Antibody Fv designs against an anti-sigma factor antagonist

The target was an anti-sigma factor antagonist: MALTIASREVDGVTVLDLNGRITLGEGSVQLREAVRDLISKGSKNILLNMGDVNYIDSSGLGELVSAFTTAKNQGASVKLLGLTKKVKDVLQLTKLYTVFDIYDDEASAIASYK

The starting Fv, with heavy (HC) and light (LC) chains each numbered sequentially, was: VH: EVQLVESGGGLVQPGGSLRLSCAASGFTFSVYNIHWVRQAPGKGLEWVGWILPFVGKTDYADSVKGRFTISADTSKNTAYLQMNSLRAEDTAVYYCARSLGYPDYWGQGTLVTVSS VL: DIQMTQSPSSLSASVGDRVTITCRASQDIDDILAWYQQKPGKAPKLLIYSADNLQSGVPSRFSGSGSGTDFTLTISSLQPEDFATYYCQQNYGDSLTFGQGTKVEIK

Predicted structure:
């Protein structure tokens, strides 16, 4: 099952709408390339909408960590929106839940970059 | 192949210091918690602390808080346990283990003996 | 901290026996519990995670059950290689705690 990624701009924030699975292979590669491209083009405020992400494995977690780290090193911010139950549980068990800035509501997430 | 190898154990006097290393390979080091767990001779397992290497976030058991510090070098895939103000009750085999929720792969341990 | 209490602390059994070990948490930990096997001189080995999920490579004679505060590890037909010490472990909070261990010995 593949990951699909759609990009949109909202008040200076680049929102990536993720749908599907962030797993070893295609899903993890797509996420990495999308975030790397945005940062290389100077995007500073990146929001990952994960409301339709139903599964993530260790490779996908590695890409989230890499996205967060790369953004921070470039003066950008990566935040998460709308975790599904399965993904939230994985982030809690791995102690990553408290590391990311996570929002339940898009308007609140967008406002946080101000 | 997932591997974790502890090193740096030895004999130290009470009040002394020792630094243990946990060299990891075969997995994405930065995304896994690295736990330190110890086992006194003839006793059960005791969690010491964990680190999340990519940001350096840590937590510790109350028994070691303020005396022990966990760190990591992601460029070397290595976690460290700095032990200060050592006491006789810190005598144990020290294991490191990776965790993506639960400690699933463990090293073989390194012995620390605190004795005057 | 969440305290984990195992019962019994030791037991004697024969090859082929059904063995049951219990673990009780001092508070509700949902299903966030693991079971480990440890043989003398060796590191612990993960058997069961999330209360009832068998770790890859672990024989199907091992099973786990429970949620909330009461958990059980079962070995349906004890084999010679199963004589070891078993530990439960919770990861519900930021800290981890282990039970005190259950030694399974040959009768």
């Amino acid at each position: 099952m593949a990951l699909t990624i759609a990009s949109r701009e909202v008040d200076g924030v680049t929102v990536l709408d993720l749908n599907g699975r962030i797993t070893l292979g295609e899903g993890s590669v797509q996420l990495r390339e999308a975030v790397r491209d945005l940062i290389s083009k100077g995007s500073k405020n990146i929001l990952l909408n994960m409301g339709d992400v139903n599964y993530i494995d260790s490779s996908g977690l590695g890409e989230l960590v890499s996205a967060f780290t790369t953004a921070k090193n470039q003066g950008a911010s990566v935040k998460l929106l709308g975790l599904t139950k399965k993904v939230k549980d994985v982030l809690q068990l791995t102690k990553l839940y408290t590391v990311f800035d996570i929002y339940d509501d898009e308007a609140s997430a967008i406002a946080s970059y101000k | 192949e997932v591997q974790l190898v502890e090193s740096g154990g030895g004999l130290v006097q009470p009040g002394g210091s020792l630094r243990l290393s946990c060299a990891a390979s075969g997995f994405t080091f930065s995304v896994y918690n690295i736990h330190w767990v110890r086992q006194a001779p003839g006793k059960g397992l005791e969690w010491v602390g964990w680190i999340l290497p990519f940001v350096g976030k840590t937590d510790y058991a109350d028994s070691v808080k303020g005396r022990f510090t966990i760190s990591a070098d992601t460029s070397k895939n290595t976690a460290y346990l700095q032990m200060n103000s050592l006491r006789a009750e810190d005598t144990a085999v020290y294991y490191c283990a990776r965790s993506l929720g639960y400690p699933d792969y463990w090293g073989q341990g390194t012995l620390v003996t605190v004795s005057s | 901290d969440i305290q984990m209490t195992q019962s019994p602390s030791s037991l004697s059994a024969s090859v082929g026996d059904r063995v049951t070990i219990t673990c009780r948490a001092s508070q509700d930990i949902d299903d966030i519990l693991a079971w480990y096997q440890q043989k003398p001189g060796k590191a612990p080995k993960l058997l069961i995670y999330s209360a009832d999920n068998l770790q890859s490579g672990v024989p199907s004679r091992f099973s786990g059950s429970g949620s909330g505060t009461d958990f059980t590890l079962t070995i349906s037909s004890l084999q010679p290689e199963d004589f070891a010490t078993y530990y439960c472990q919770q990861n519900y909070g930021d800290s981890l705690t282990f039970g005190q261990g259950t030694k399974v010995e040959i009768k």

None of these binders was made or assayed; all structures and outcomes are predictions.

LC Ile32Met was superior to the starting design by the score and became the baseline. In CDR-L1, isoleucine had touched only target Leu93, whereas the longer, flexible methionine also reached Asp89 and Gln92 along the same helix. Nearby, LC Asp30 gained a salt bridge to target Lys85, though it also approached the like-charged Asp89. The broader coverage of this helix probably helped.

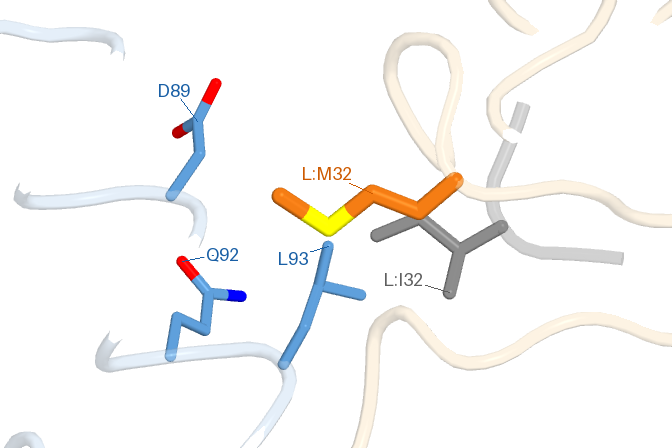
LC Ile32Met is shown with the old side chain in gray, the new one in orange, and target Asp89, Gln92 and Leu93 in blue. Throughout, dashed lines are the polar contacts of just the one model drawn; some don't hold up in repeat predictions, and the text doesn't count them.

HC Leu52Gln, in CDR-H2, scored as far inferior to the baseline. Leucine had rested against target Leu96, and with glutamine the complex could not be modelled reliably. A polar amide may have been a poor match for these nonpolar surroundings.

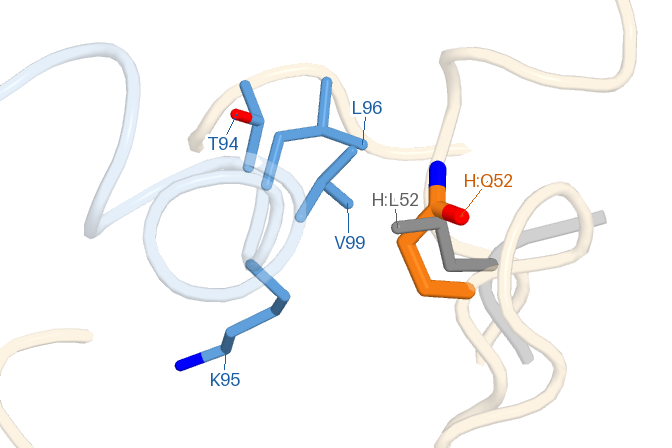
HC Leu52Gln is shown with target Thr94, Lys95, Leu96 and Val99.

With HC Val31Lys, the design was inferior by the score. This CDR-H1 position exchanged its contact with target Val65 for one with Gly62, and among other shifts HC Phe54 left target Leu96 and met Ser66. Giving up two hydrophobic pairings plausibly outweighed the new contacts.

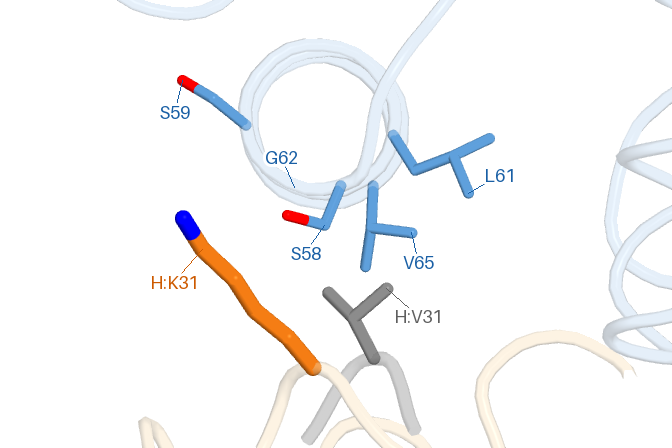
HC Val31Lys is shown with target Ser58, Ser59, Leu61, Gly62 and Val65.

HC Tyr102Leu proved far inferior by the score. The CDR-H3 tyrosine had lain against target Leu93, and the variant yielded no dependable binding geometry. Since leucine is also hydrophobic, the ring's shape or its hydroxyl may have mattered, either at the interface or in supporting the loop.

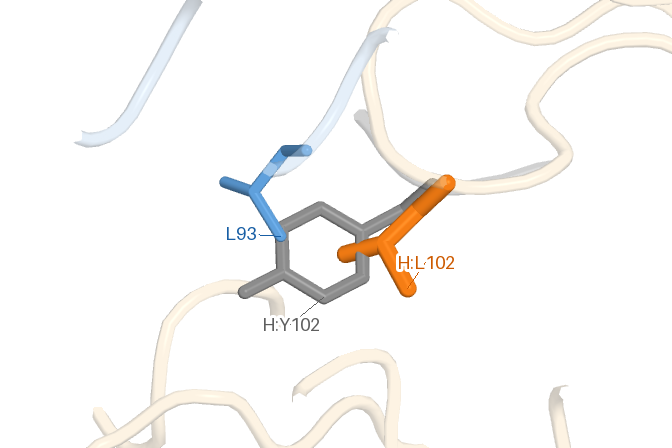
HC Tyr102Leu is overlaid on the earlier design's pose, beside target Leu93.

LC Asn91Ser gave a design superior by the score, and it was carried forward. The CDR-L3 asparagine had contacted target Leu93 and hydrogen-bonded to its backbone and to Lys95. Serine made just one bond, from its own backbone to target Lys95. Meanwhile LC Tyr92 settled against target Gln92, and HC Lys57 leaned on target Thr98, moving its hydrogen bond to that residue's backbone. The smaller side chain may have let the loop seat more comfortably.

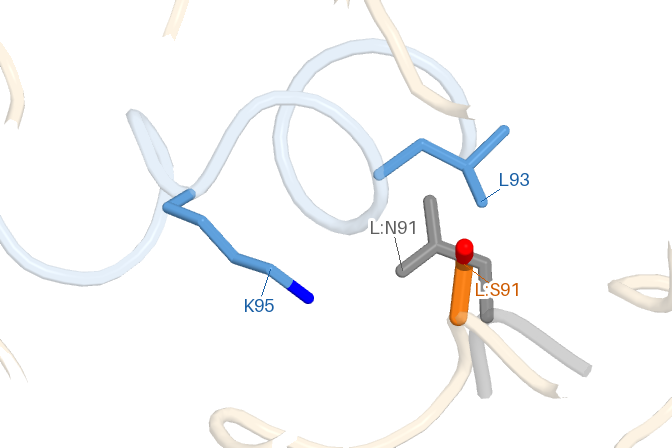
LC Asn91Ser is shown with target Leu93 and Lys95.

HC Leu100Ser left the score essentially unchanged, and the baseline kept leucine. That CDR-H3 side chain had spanned target Ser58, Leu61 and Thr94, while serine only grazed Thr94. HC Phe54 picked up target Thr69, but the HC Lys57 bond and the LC Tyr92 contact disappeared. The contacts did not explain why so much could be lost at no evident cost.

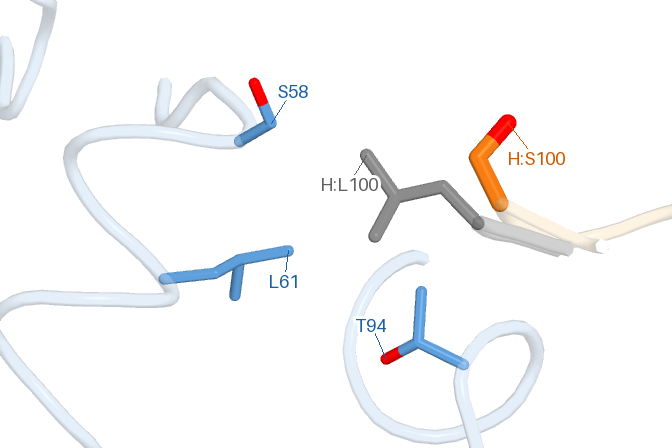
HC Leu100Ser is shown with target Ser58, Leu61 and Thr94.

By the score, HC Asn33Leu was superior, and it joined the baseline. Asparagine in this CDR-H1 position had hydrogen-bonded to the backbone of target Thr94; leucine instead fitted against Thr94 and Lys95. Threonine's methyl group and lysine's hydrocarbon stem offer nonpolar surface, and covering it was apparently worth more than the bond. The gain came even though HC Leu52 drew away from target Lys95 and HC Lys57 lost its bond to target Thr98.

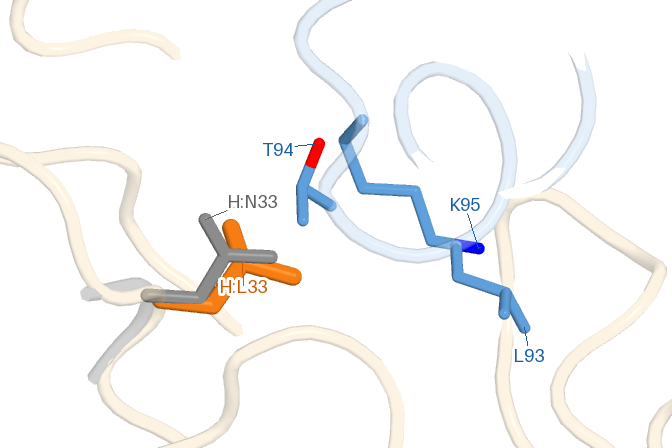
HC Asn33Leu is shown with target Leu93, Thr94 and Lys95.

HC Val31Ile scored as superior and was retained. Valine had only skimmed target Leu61, Gly62 and Val65 in this baseline, while isoleucine sat firmly against Gly62 and Val65. Glycine leaves a shallow hollow on a helix, which one more carbon probably helped to fill. Elsewhere, HC Leu52 loosened from target Leu96.

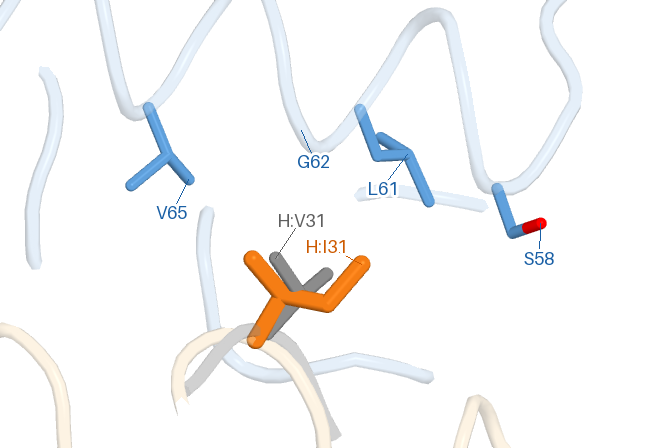
HC Val31Ile is shown with target Ser58, Leu61, Gly62 and Val65.

The HC Leu33Met design was inferior by the score. Methionine met target Thr94 and Lys95 as leucine had, but its neighbors shifted. HC Ile31 lost target Val65, and HC Phe54 lost target Leu96 and Val99 while gaining Thr69. Although HC Leu52 regained target Lys95, the longer side chain seemed to unsettle the surrounding hydrophobic fit.

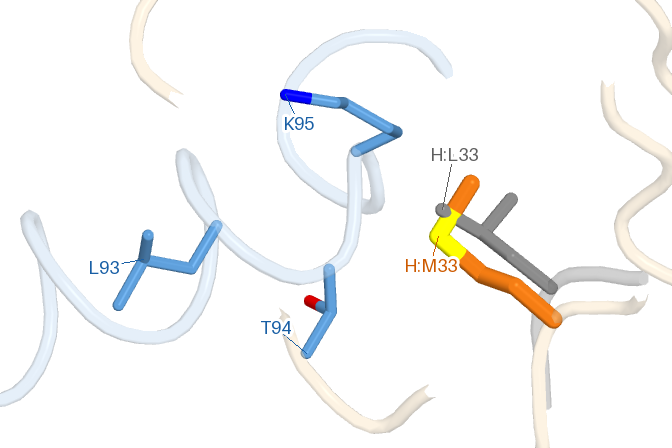
HC Leu33Met is shown with target Leu93, Thr94 and Lys95.

LC Asp94Leu came out about level with the baseline and was not adopted. The CDR-L3 aspartate had brushed target Lys95 and Thr98, and leucine added only an equally faint touch on Tyr97. The position was probably too peripheral for this change in chemistry to matter.

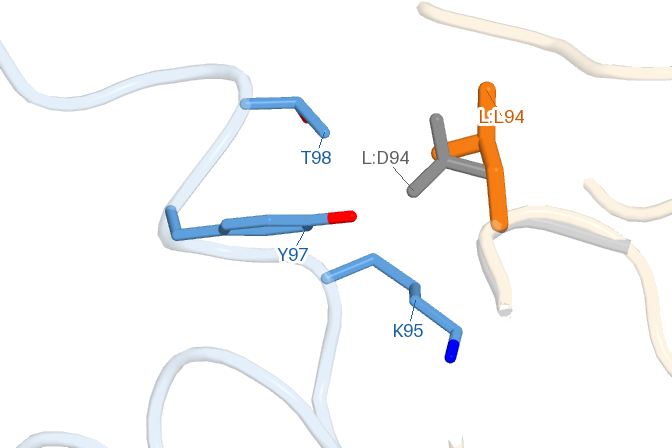
LC Asp94Leu is shown with target Lys95, Tyr97 and Thr98.

For HC Leu100Val, the score was inferior. The shorter valine gave up leucine's hold on target Ser58, Leu61 and Thr94, and scarcely reached Leu93 and Thr94. Lost contact alone was an unlikely cause, because serine had been tolerated here. Valine's branching next to the backbone may have strained CDR-H3.

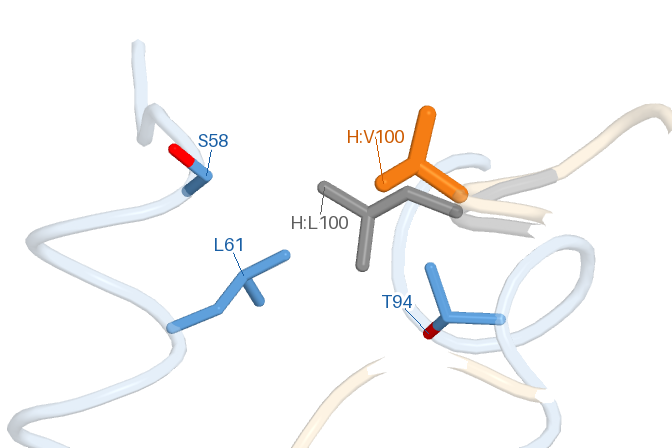
HC Leu100Val is shown with target Ser58, Leu61 and Thr94.

HC Leu33His was markedly inferior by the score. Histidine preserved the contacts with target Thr94 and Lys95 and added a hydrogen bond to the Thr94 backbone, so the contacts alone did not account for the drop. Burying a rigid, polar ring may have cost more than the bond returned.

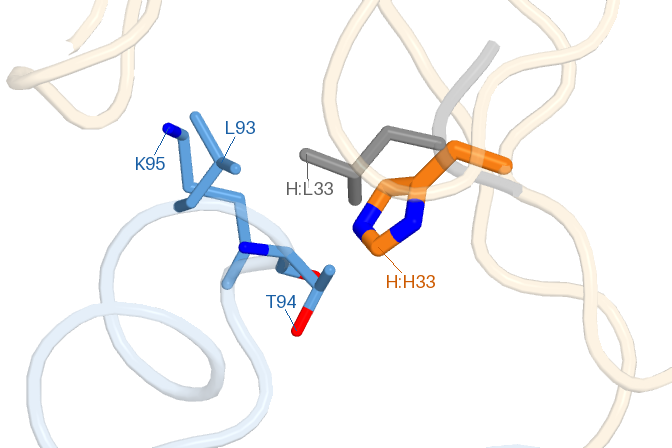
HC Leu33His is shown with target Leu93, Thr94 and Lys95.

The substitution HC Leu52Lys produced a far inferior score. Leucine had been only lightly in touch with target Lys95, Leu96 and Val99. Lysine pressed against target Lys95 and Val99 and bonded to the Lys95 backbone, but HC Phe54 lost target Leu96 and HC Lys57 lost target Thr98. As with glutamine, a polar group seemed unwelcome here, and a positive charge near target Lys95 may have added to the penalty.

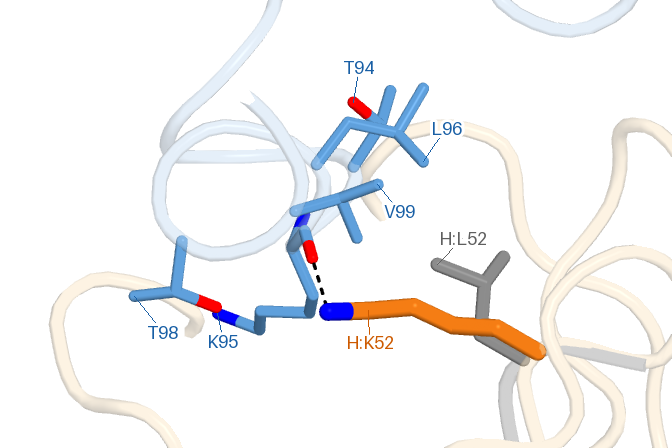
HC Leu52Lys is shown with target Thr94, Lys95, Leu96, Thr98 and Val99.

HC Gly101Val ranked as inferior by the score. Glycine had made glancing contact with target Leu93 and Thr94, and valine lay more fully against Leu93. That added contact did not explain the result; CDR-H3 may have relied on glycine's small size or backbone freedom.

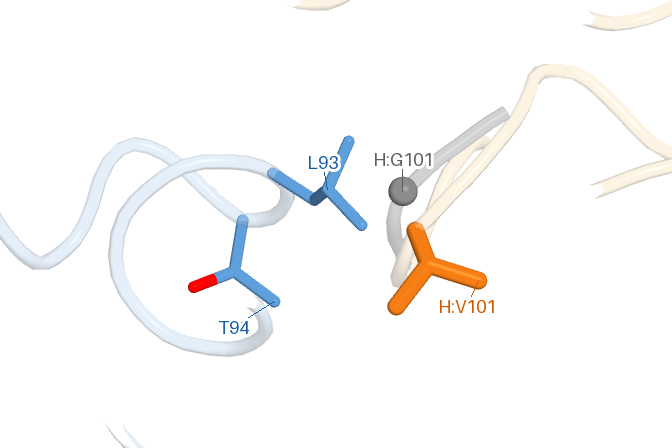
HC Gly101Val is shown with target Leu93 and Thr94.

With LC Asp30Tyr, the score was inferior to the baseline's. Tyrosine found no lasting partner on the target, the salt bridge to target Lys85 vanished, and LC Met32 slipped off target Gln92. These losses apparently exceeded any relief from removing a negative charge near target Asp89.

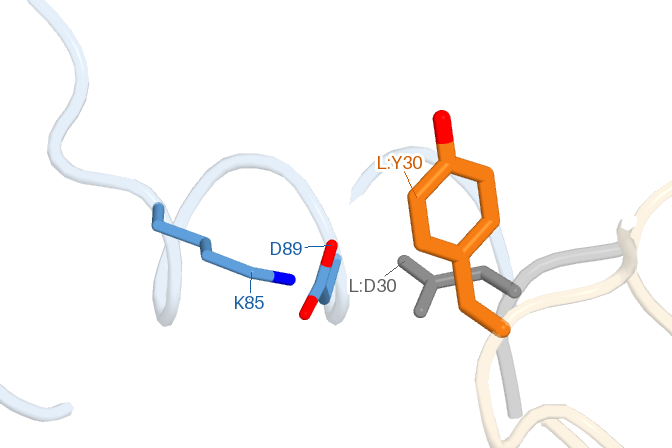
LC Asp30Tyr is shown with target Lys85 and Asp89.

HC Leu33Glu turned out far inferior by the score. Like leucine, glutamate lay against target Thr94 and Lys95. It also bonded to the Lys95 backbone, but formed no salt bridge with that lysine. Partly burying an unpaired charge was a likely cost, consistent with the other polar residues faring less well than leucine here.

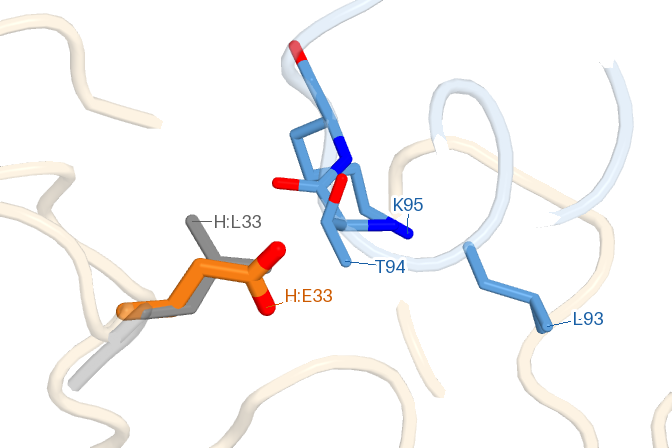
HC Leu33Glu is shown with target Leu93, Thr94 and Lys95.

LC Tyr92Pro was inferior by a wide margin in the score. The CDR-L3 tyrosine had used its backbone to hydrogen-bond to target Gln92, whereas proline made no consistent contact. LC Met32 also lost target Gln92 and HC Lys57 lost target Thr98, although HC Phe54 gained target Phe68. Proline lacks an amide hydrogen and restricts the backbone, either of which could have broken the bond.

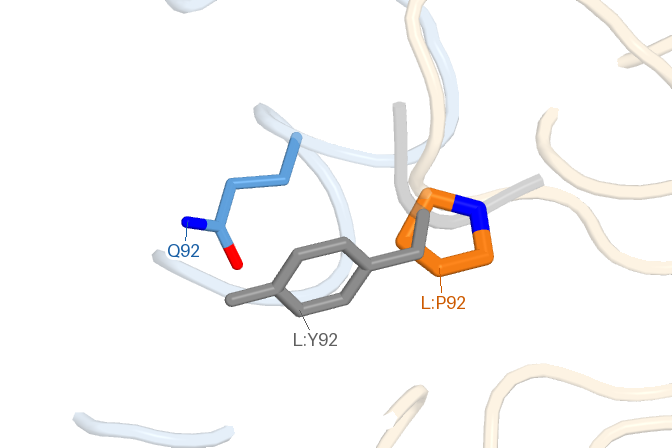
LC Tyr92Pro is shown with target Gln92.

The best design overall was HC Val31Ile + HC Asn33Leu + LC Ile32Met + LC Asn91Ser. It was far superior to the start by the score, and its interface was predicted with moderate confidence.

Its sequence was: VH: EVQLVESGGGLVQPGGSLRLSCAASGFTFSIYLIHWVRQAPGKGLEWVGWILPFVGKTDYADSVKGRFTISADTSKNTAYLQMNSLRAEDTAVYYCARSLGYPDYWGQGTLVTVSS VL: DIQMTQSPSSLSASVGDRVTITCRASQDIDDMLAWYQQKPGKAPKLLIYSADNLQSGVPSRFSGSGSGTDFTLTISSLQPEDFATYYCQQSYGDSLTFGQGTKVEIK

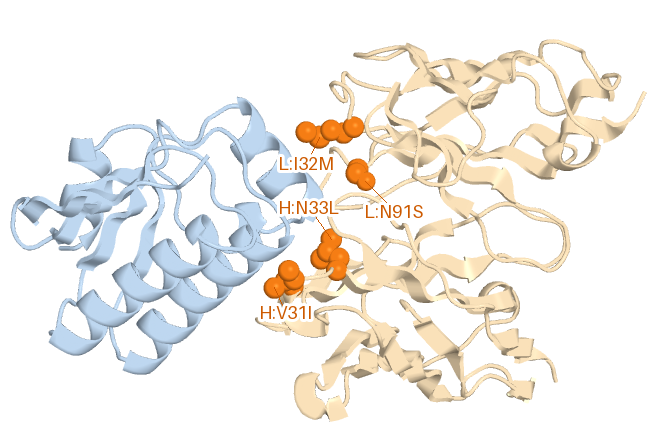
The whole final complex is shown with the target in pale blue, the binder in pale orange, and side chains that differ from the start as orange spheres.

Taken together, the predictions favored closely fitted hydrophobic side chains on the heavy chain: isoleucine at HC 31 against target Gly62 and Val65, and leucine at HC 33 against target Thr94 and Lys95. They also favored keeping leucine at HC 52, glycine at HC 101 and the HC Tyr102 ring on target Leu93. HC Leu100 covered target Ser58, Leu61 and Thr94, though serine served about as well. HC Trp50 on target Lys95, HC Phe54 on target Val65, Leu96 and Val99, HC Val55 on target Val99 and HC Lys57 on target Thr98 completed this surface but were never varied.

On the light chain, the predictions favored aspartate at LC 30 facing target Lys85, methionine at LC 32 along target Asp89, Gln92 and Leu93, and a small serine at LC 91, with the backbone of LC 91 to 93 free to bond to target Gln92 and Lys95. They disfavored polar or charged residues at HC 31, 33 and 52, even ones that added hydrogen bonds, as well as methionine at HC 33, valine at HC 100 or 101, and proline at LC 92.